# Residue edits in a minibinder against adenosine 5'-phosphosulfate reductase

The starting design is a 67-residue minibinder made of two helices and two strands. Its target is adenosine 5'-phosphosulfate reductase from Actinomycetes, an enzyme of sulfur metabolism; the chain shown may be only one of its domains.

Target sequence: MLVDLASKVRPGVPVIFLDTGYHFAETLGTRDAVESVYDIRVLNVTPEHTVAEQDELLGKDLFARNPTECCRLRKVVPLTKALRGYSAWVTGIRRVEAPTRANAPLISFDEAFGLVKVNPLATWTDEDVETYIQQNNVLVNPLVDEGYPSIGCAPCTTKPAAGADPRSGRWQGLAKTECGLHAS

Starting design: NERLRRLFLRIARVLGDASYDYDYDDDDDDVYAVFRLEGEDDVEEFARIVERFFNALGKFNIKYDDF

Predicted starting complex, target first:
Amino acid sequence: MLVDLASKVRPGVPVIFLDTGYHFAETLGTRDAVESVYDIRVLNVTPEHTVAEQDELLGKDLFARNPTECCRLRKVVPLTKALRGYSAWVTGIRRVEAPTRANAPLISFDEAFGLVKVNPLATWTDEDVETYIQQNNVLVNPLVDEGYPSIGCAPCTTKPAAGADPRSGRWQGLAKTECGLHAS
Amino acid sequence: NERLRRLFLRIARVLGDASYDYDYDDDDDDVYAVFRLEGEDDVEEFARIVERFFNALGKFNIKYDDF
């Protein structure tokens, strides 16, 4: 959804995709399709180490043993590095997505990095999202139609129960609710 | 960074909902649009981009001239 809106607001806009090495095949297919369909440029950002290299260095399945460190190494660190070349970034965060997002600001500024963050969808409801998708024929990850309202890395993503918090399928059975910054 | 701080403050005043402290770690999405702003022309254009982003679906009715 963010990609569709961004392509209309700024044709040709660079879009970071965090390629963690753990994505569903459907997610990677969606990345390739949005780059083909929309007037954007996908910047594929990868961690320093492959999954195999990380398993060798830090032991198998770090996502299960220490999901916070796994997210730091595979998402937070690569994202931080990629953003250093930029002045502003725009996210798809919505306040209704989780209790941890309920107070997300519409805009913020990081003086240390000289970086403006914009959250234009922060007040959008699930109905607003559905309306936008239908009105604009938005290309969506097919797993959304299969009962995955919040999709991340495959080992950390499951279907939530019907009517449950959309992010309740994220890190099921793990001590984590957000990438990198929940109660540390 | 003074130019970006001024941009942030102008937009924050109009929106009324802003924060100086943001931590990259509280966002676990995988997709982000990014902008490089070099000089005043880029800053002015980005302010218009912000207007267009927020006015989507009619959720806001902000004008660049109010920034």
């Amino acid at each position: 959804m963010l990609v569709d809106l961004a392509s209309k607001v700024r044709p040709g806009v660079p879009v970071i995709f965090l390629d963690t090495g753990y994505h569903f095949a459907e997610t990677l297919g969606t990345r390739d399709a949005v780059e083909s369909v929309y007037d954007i440029r996908v910047l594929n950002v990868t961690p320093e180490h492959t999954v195999a290299e990380q398993d060798e260095l830090l032991g198998k399945d770090l996502f299960a043993r220490n999901p916070t460190e796994c997210c730091r190494l595979r998402k937070v660190v690569p994202l931080t590095k990629a953003l250093r070349g930029y002045s502003a970034w725009v996210t798809g965060i919505r306040r209704v997505e989780a209790p941890t997002r309920a107070n997300a600001p519409l805009i913020s500024f990081d003086e240390a990095f000289g970086l403006v963050k914009v959250n234009p969808l922060a007040t959008w409801t699930d109905e607003d999202v559905e309306t936008y998708i239908q009105q604009n024929n938005v290309l969506v990850n097919p797993l959304v139609d299969e009962g995955y309202p919040s999709i991340g890395c495959a080992p950390c993503t499951t279907k939530p129960a019907a009517g449950a918090d959309p992010r309740s399928g994220r890190w099921q059975g793990l001590a984590k609710t957000e990438c990198g910054l929940h109660a540390s | 960074n003074e130019r970006l701080r001024r941009l942030f403050l102008r937009i924050a005043r109009v929106l009324g909902d802003a924060s100086y402290d943001y931590d990259y770690d509280d966002d676990d999405d995988d997709v982000y649009a990014v902008f490089r702003l070099e000089g005043e022309d880029d800053v002015e254009e980005f302010a218009r981009i912000v207007e267009r982003f927020f006015n989507a679906l009619g959720k806001f009715n902000i004008k660049y001239d109010d920034f």

Both the structures and the binding outcomes below are computed, not measured, so every effect on binding is a prediction.

In the modelled complex, the binder's strand 2 (Y32 to F35) runs between two target strands, bonding through its backbone to P14 and I16 on one side and to S87, A88 and V90 on the other. Strand 1 pairs with the target around L106 to F109, and helix 1 covers the same stretch with L4, F8, I11 and L15. Helix 2 sets F46, F53 and F54 against target residues such as V9, V90, V118 and P120. An acidic loop, D25 to D30, faces the target's K75, R101, R167 and R170.

Each design below is compared with the parent, meaning the best design up to that point.

## D28->Y + R52->M + K59->N

The affinity of the D28->Y + R52->M + K59->N variant for the target is estimated to be close to that of the parent, which stays in place. In the parent, loop residue D28 forms salt bridges with the target's R167 and R170 but also sits near the like-charged E178. Y28 gives up both bridges and only skirts R101. On helix 2, M52 still rests on V9, as R52 did. Near the C-terminus, N59 loses K59's salt bridge with D128. Relief from E178 may offset part of the lost charge pairing, though the contacts do not settle it.

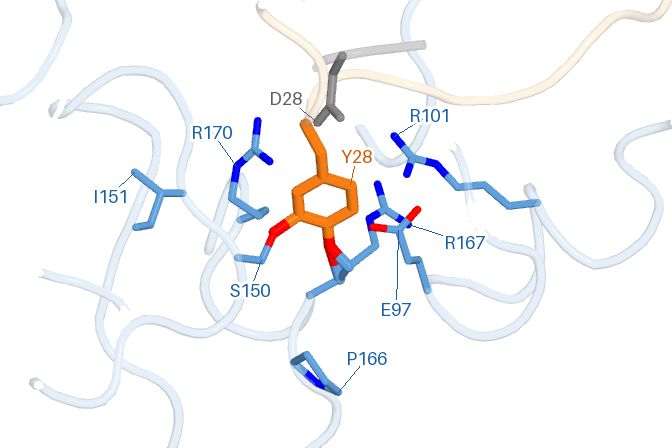
Close-up of D28->Y near target residues R101, R167 and R170, with the old side chain in gray, the new one in orange and the target's residues in blue. Here and below, any dashes link polar atoms that lie close in one sampled model; the discussion ignores those that don't recur across predictions.

## A33->V + F54->W

In terms of binding the target, A33->V + F54->W presumably makes the binder inferior to the parent, which is kept. A33, in the middle of strand 2, bonds to V90 through its backbone; V33 keeps that bond and adds contact with L2, A6 and V13. On helix 2, F54 lies against L106, V118, N119 and P120, whereas W54 keeps only L106 and V118. The larger indole ring probably fits this pocket less well, but the two edits are not separated.

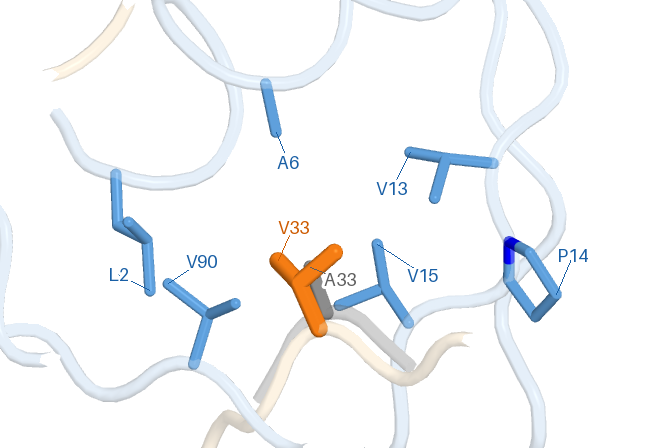
Close-up of A33->V on strand 2, beside target residues L2, A6, V13 and V90.

## Y20->E + Y24->D + F54->E

Here is the read on Y20->E + Y24->D + F54->E: probably a large loss in affinity, so the parent is unchanged. In the parent, Y20 on strand 1 lies against F109, Y24 in the following loop touches T80, L83, W89, F113 and L115, and F54 covers L106, V118, N119 and P120. The model gives no reliable placement for the variant, so its new contacts cannot be read. Three acids replacing three aromatic rings on largely nonpolar surface is a likely cause, with no way to divide the blame.

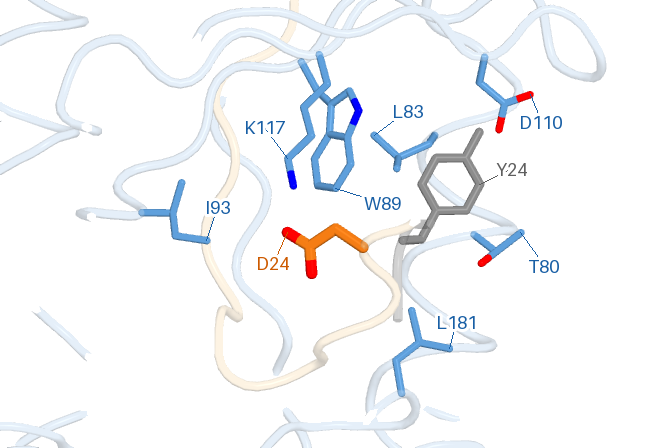
Close-up of Y24->D in the loop after strand 1, near target residues L83, W89 and K117.

## L4->M + S19->G + F60->S

A change is made to the binder: L4->M + S19->G + F60->S. The predicted outcome for binding is essentially no change, and the parent remains. On helix 1, M4 keeps S87 but trades F109 for V116. On strand 1, G19 loses the touch on P105 yet keeps its backbone bonds to I107 and F109. Near the C-terminus, S60 drops F60's contact with L106. The surviving backbone pairing may explain why so little is lost.

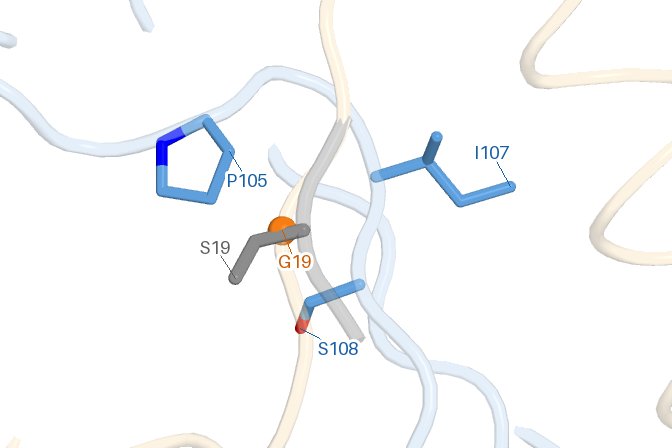
Close-up of S19->G on strand 1, beside target residues P105, I107 and S108.

## D25->Y + G39->S

Our model suggests that D25->Y + G39->S enhances recognition of the target, and both edits are carried forward into a new parent. D25, in the loop between the strands, had only L181 as a neighbor. Y25 instead lies against I93 and A104. Residue 39 touches nothing on the target before or after. The aromatic ring probably suits this partly nonpolar surface better than an acid does, although the edits were made together and G39->S could still act indirectly.

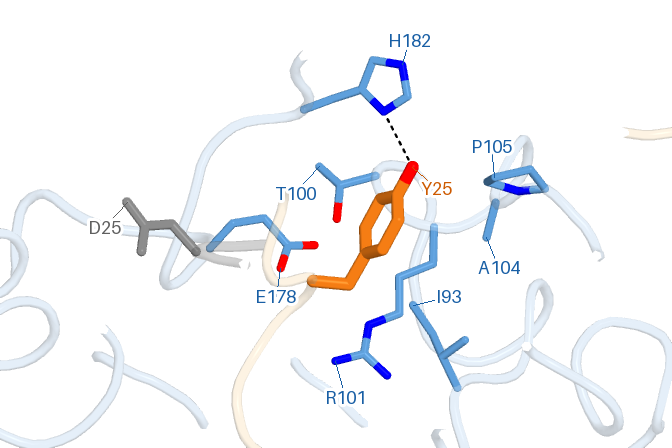
Close-up of D25->Y in the loop between the strands, near target residues I93, A104 and P105.

## D23->N + Y24->D + F53->L

The sequence containing D23->N + Y24->D + F53->L is predicted to bind the target more tightly than the parent, and all three edits are carried forward. In the loop, N23 gives up D23's salt bridge with K117, and D24 replaces Y24's packing on W89 with a backbone hydrogen bond to K117. On helix 2, L53 keeps L5, V9, V90 and P120 and loses only A6. Nearby, the side chains of Y20 and D21 gain hydrogen bonds to E111, D21's to its backbone. This added polar contact may be what helps, but no single edit can be credited. Y24->D also appeared in the failed acidic trio, so it is evidently tolerable in another setting.

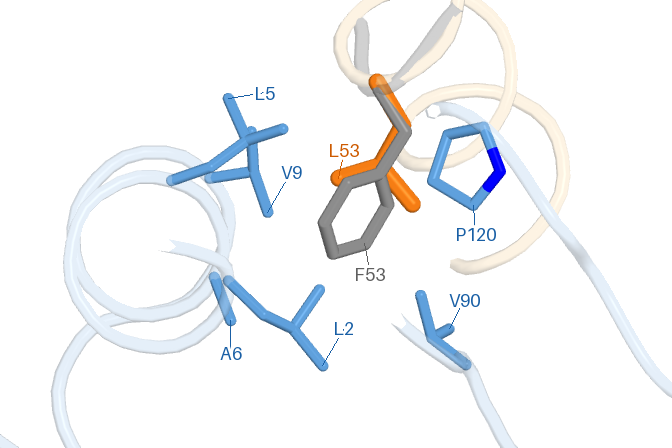
Close-up of F53->L on helix 2, beside target residues L5, A6, V9, V90 and P120.

## R5->N + D21->L + F35->V

The affinity of the R5->N + D21->L + F35->V variant for the target is estimated to be far lower than that of the parent, which stays. In the parent, R5 on helix 1 pairs with the target's E111, D21 bonds to the backbones of F109 and E111, and F35 on strand 2 fills space beside R10, V13 and V90. No trustworthy pose emerges for the variant. Losing a charge pair and shrinking a buried ring are both plausible causes, and they cannot be told apart.

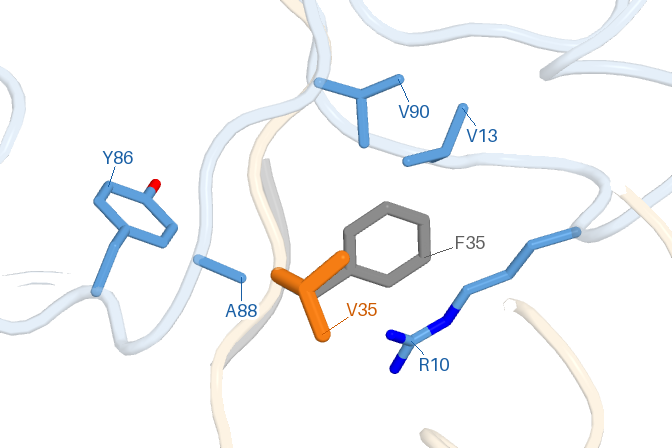
Close-up of F35->V on strand 2, near target residues R10, V13, A88 and V90.

## Y22->E + F54->E

In terms of binding the target, Y22->E + F54->E presumably makes the binder much inferior to the parent, which is kept. Y22, in the loop after strand 1, touches P105 and S108 and bonds to F109 through its backbone; F54 covers L106, V118, N119 and P120. The variant has no dependable pose. Putting acids where aromatic rings met mostly nonpolar residues probably costs a great deal, with the share of each edit unknown.

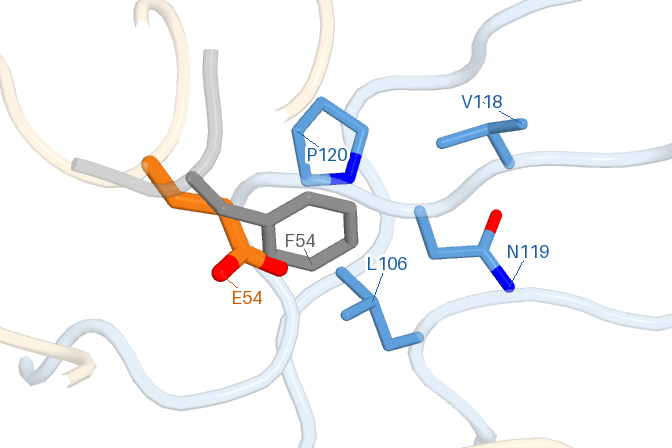
Close-up of F54->E on helix 2, beside target residues L106, V118, N119 and P120.

## F8->E + D21->Y

Here is the read on F8->E + D21->Y: probably a large loss in affinity, and the parent stands. On helix 1, E8 still lies near I107, S108 and F109, and also reaches V116. Y21 has no lasting contact, so D21's bonds to F109 and E111 are gone, and S19 loses its backbone bond to I107. A charged side chain among nonpolar neighbors is a likely problem at position 8, even though contact persists there.

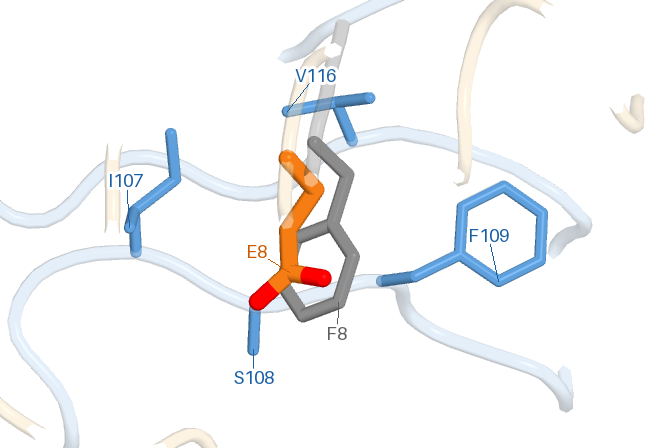
Close-up of F8->E on helix 1, near target residues I107, S108, F109 and V116.

## L4->V + F54->M

A change is made to the binder: L4->V + F54->M. The predicted outcome for binding is a decline, and the parent is retained. V4 on helix 1 keeps F109 and gains V116 but loses S87. M54 on helix 2 holds L106 and P120 while letting go of V118 and N119. The simplest inference is that a flexible, non-aromatic chain covers this patch less fully than phenylalanine, though L4->V may contribute.

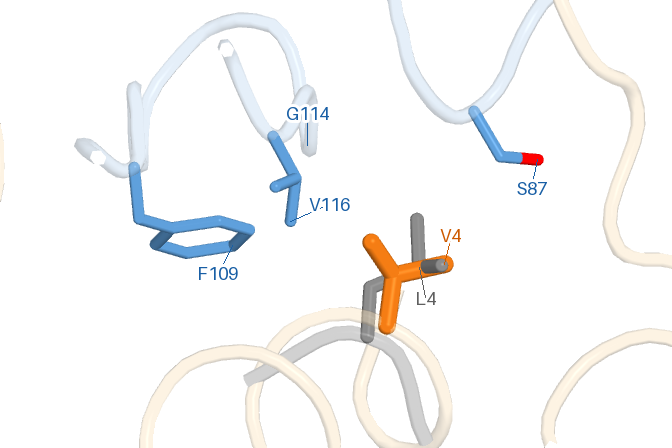
Close-up of L4->V on helix 1, beside target residues S87, F109 and V116.

## D17->A + Y32->H

Our model suggests that D17->A + Y32->H strongly hinders recognition of the target, so the parent is unchanged. At the start of strand 1, D17 forms a salt bridge with R95 and a backbone bond to L106; A17 has neither. On strand 2, H32 keeps its backbone bond to I16 and its contact with L79 and W89, but loses side-chain contact with I16, L18 and T91. New contacts from D27 to R170 and W171 do not make up for this. The missing charge pair and the smaller, more polar ring both probably hurt.

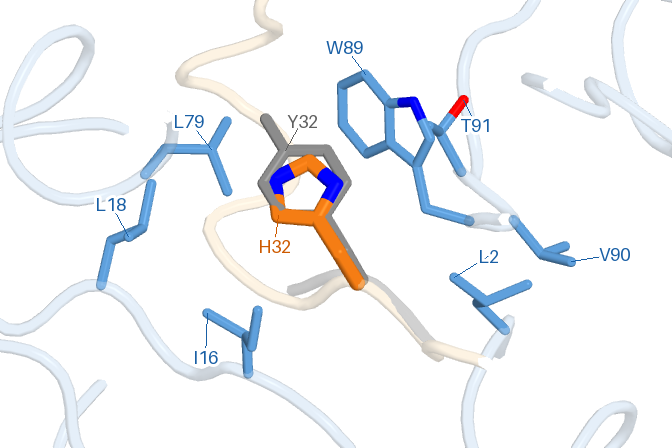
Close-up of Y32->H on strand 2, near target residues I16, L18, L79, W89 and T91.

## Y20->E + Y25->F

The sequence containing Y20->E + Y25->F is predicted to bind the target more loosely than the parent, which stays. Y20 on strand 1 lies on F109 and hydrogen-bonds to E111; E20 barely reaches F109. In the loop, Y25 rests on L83 and W89, while F25 shifts to L181. Placing an acid near the target's own E111 probably brings repulsion where there had been a hydrogen bond. The effect of Y25->F alone remains unknown.

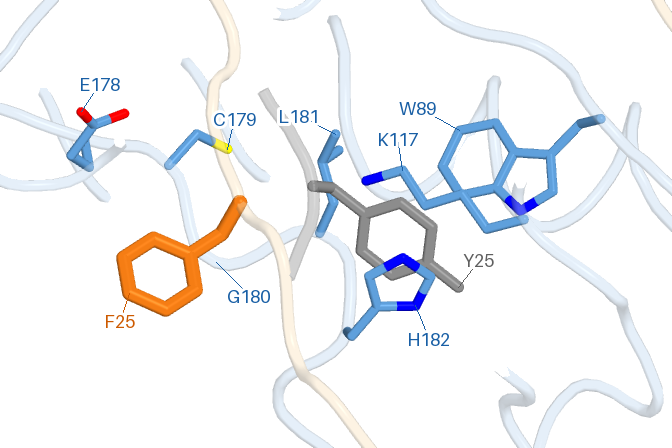
Close-up of Y25->F in the loop between the strands, near target residues W89, L181 and H182.

## S19->F + Y22->R + L57->F

The affinity of the S19->F + Y22->R + L57->F variant for the target is estimated to be lower than that of the parent, which is kept. F19 on strand 1 retains every contact of S19, and F57 near the C-terminus keeps W124, D128 and Y132 while adding T131. R22, however, loses P105, S108 and the backbone bond to F109. The contacts therefore point toward the loss of the ring at position 22, without proving it.

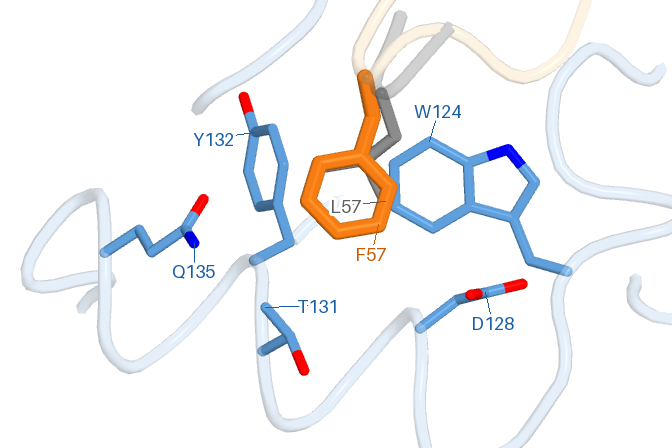
Close-up of L57->F near the binder's C-terminus, beside target residues W124, D128, T131 and Y132.

## A12->L + D24->L + V31->D

In terms of binding the target, A12->L + D24->L + V31->D presumably makes the binder far inferior to the parent, which remains. A12 on helix 1 only grazed I107, and L12 touches nothing. L24 loses the backbone bond to K117. On strand 2, D31 stays near the same residues as V31: L2, V3, V15, I16 and F17. An acid facing that nonpolar group is probably costly, though the edits are not isolated.

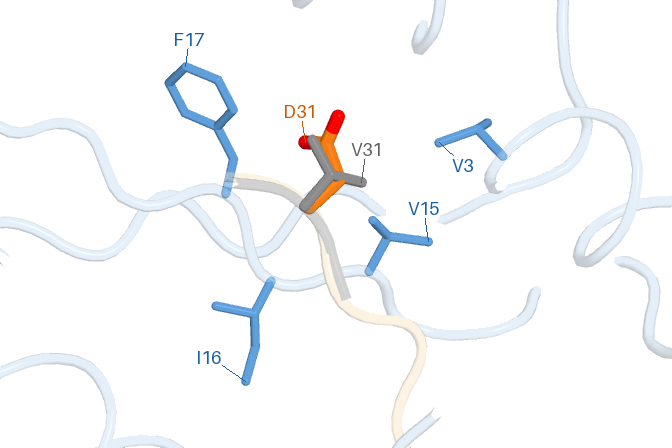
Close-up of V31->D on strand 2, near target residues V3, V15, I16 and F17.

## D29->Q + D30->Y + R52->Y

Here is the read on D29->Q + D30->Y + R52->Y: probably a loss in affinity, and the parent stays. In the loop, Q29 replaces D29's unfavorable closeness to E97 with hydrogen bonds to E97 and K75. Y30 keeps its backbone bond to L18 and touches more residues, including T20 and G152, but loses D30's salt bridge with K75. On helix 2, Y52 loses R52's side-chain bonds to the backbones of K8 and V9. The lost polar pairings probably outweigh the added contact.

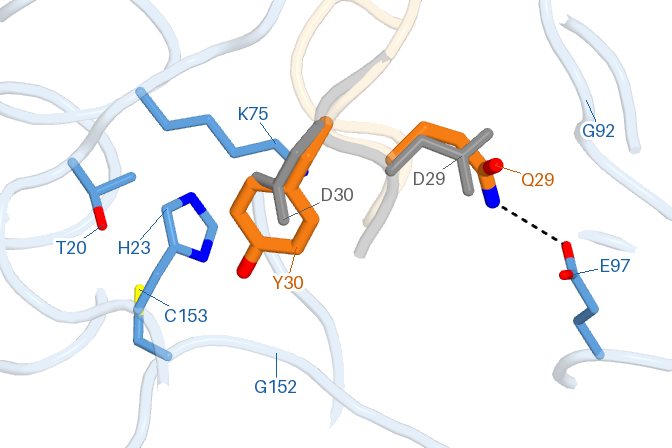
Close-up of D29->Q + D30->Y in the acidic loop, near target residues T20, K75, E97 and G152.

## The best design

The best design is the one that carries D25->Y + G39->S and then D23->N + Y24->D + F53->L. It is predicted to bind far better than the starting design.

Final design: NERLRRLFLRIARVLGDASYDYNDYDDDDDVYAVFRLESEDDVEEFARIVERLFNALGKFNIKYDDF

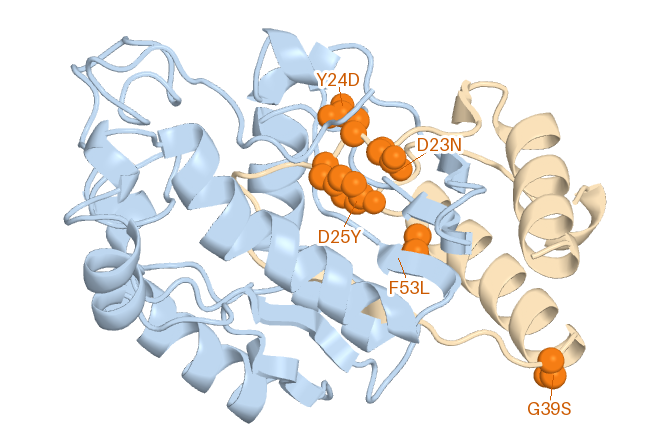
The whole final complex, with the target in pale blue, the binder in pale orange and the side chains that differ from the start as orange spheres.

## What this target wants from a binder

The predictions favor a binder that keeps strand 2 between the two target strands, with a large aromatic at Y32 and F35 and a nonpolar side chain at V31. Helix 2 should present phenylalanine at position 54: tryptophan, methionine and glutamate all appear in designs predicted to be worse, always beside other edits. Position 53 accepts leucine.

Against the target's 105 to 111 stretch, the predictions favor nonpolar or aromatic side chains at positions 4, 8, 20 and 22, with R5 and D17 matched to E111 and R95. Methionine at position 4 appears in a design that holds even. D21 is best left polar, since both replacements accompany large losses.

In the loop, tyrosine at 25 and aspartate at 24 belong to the improved designs, and D30 is worth keeping opposite K75. D28 looks more negotiable, as does K59, because losing their salt bridges together cost little overall.

Above all, avoid placing acids on the nonpolar surface or near E111. Most of these edits were tested in groups, so each position's own contribution remains uncertain.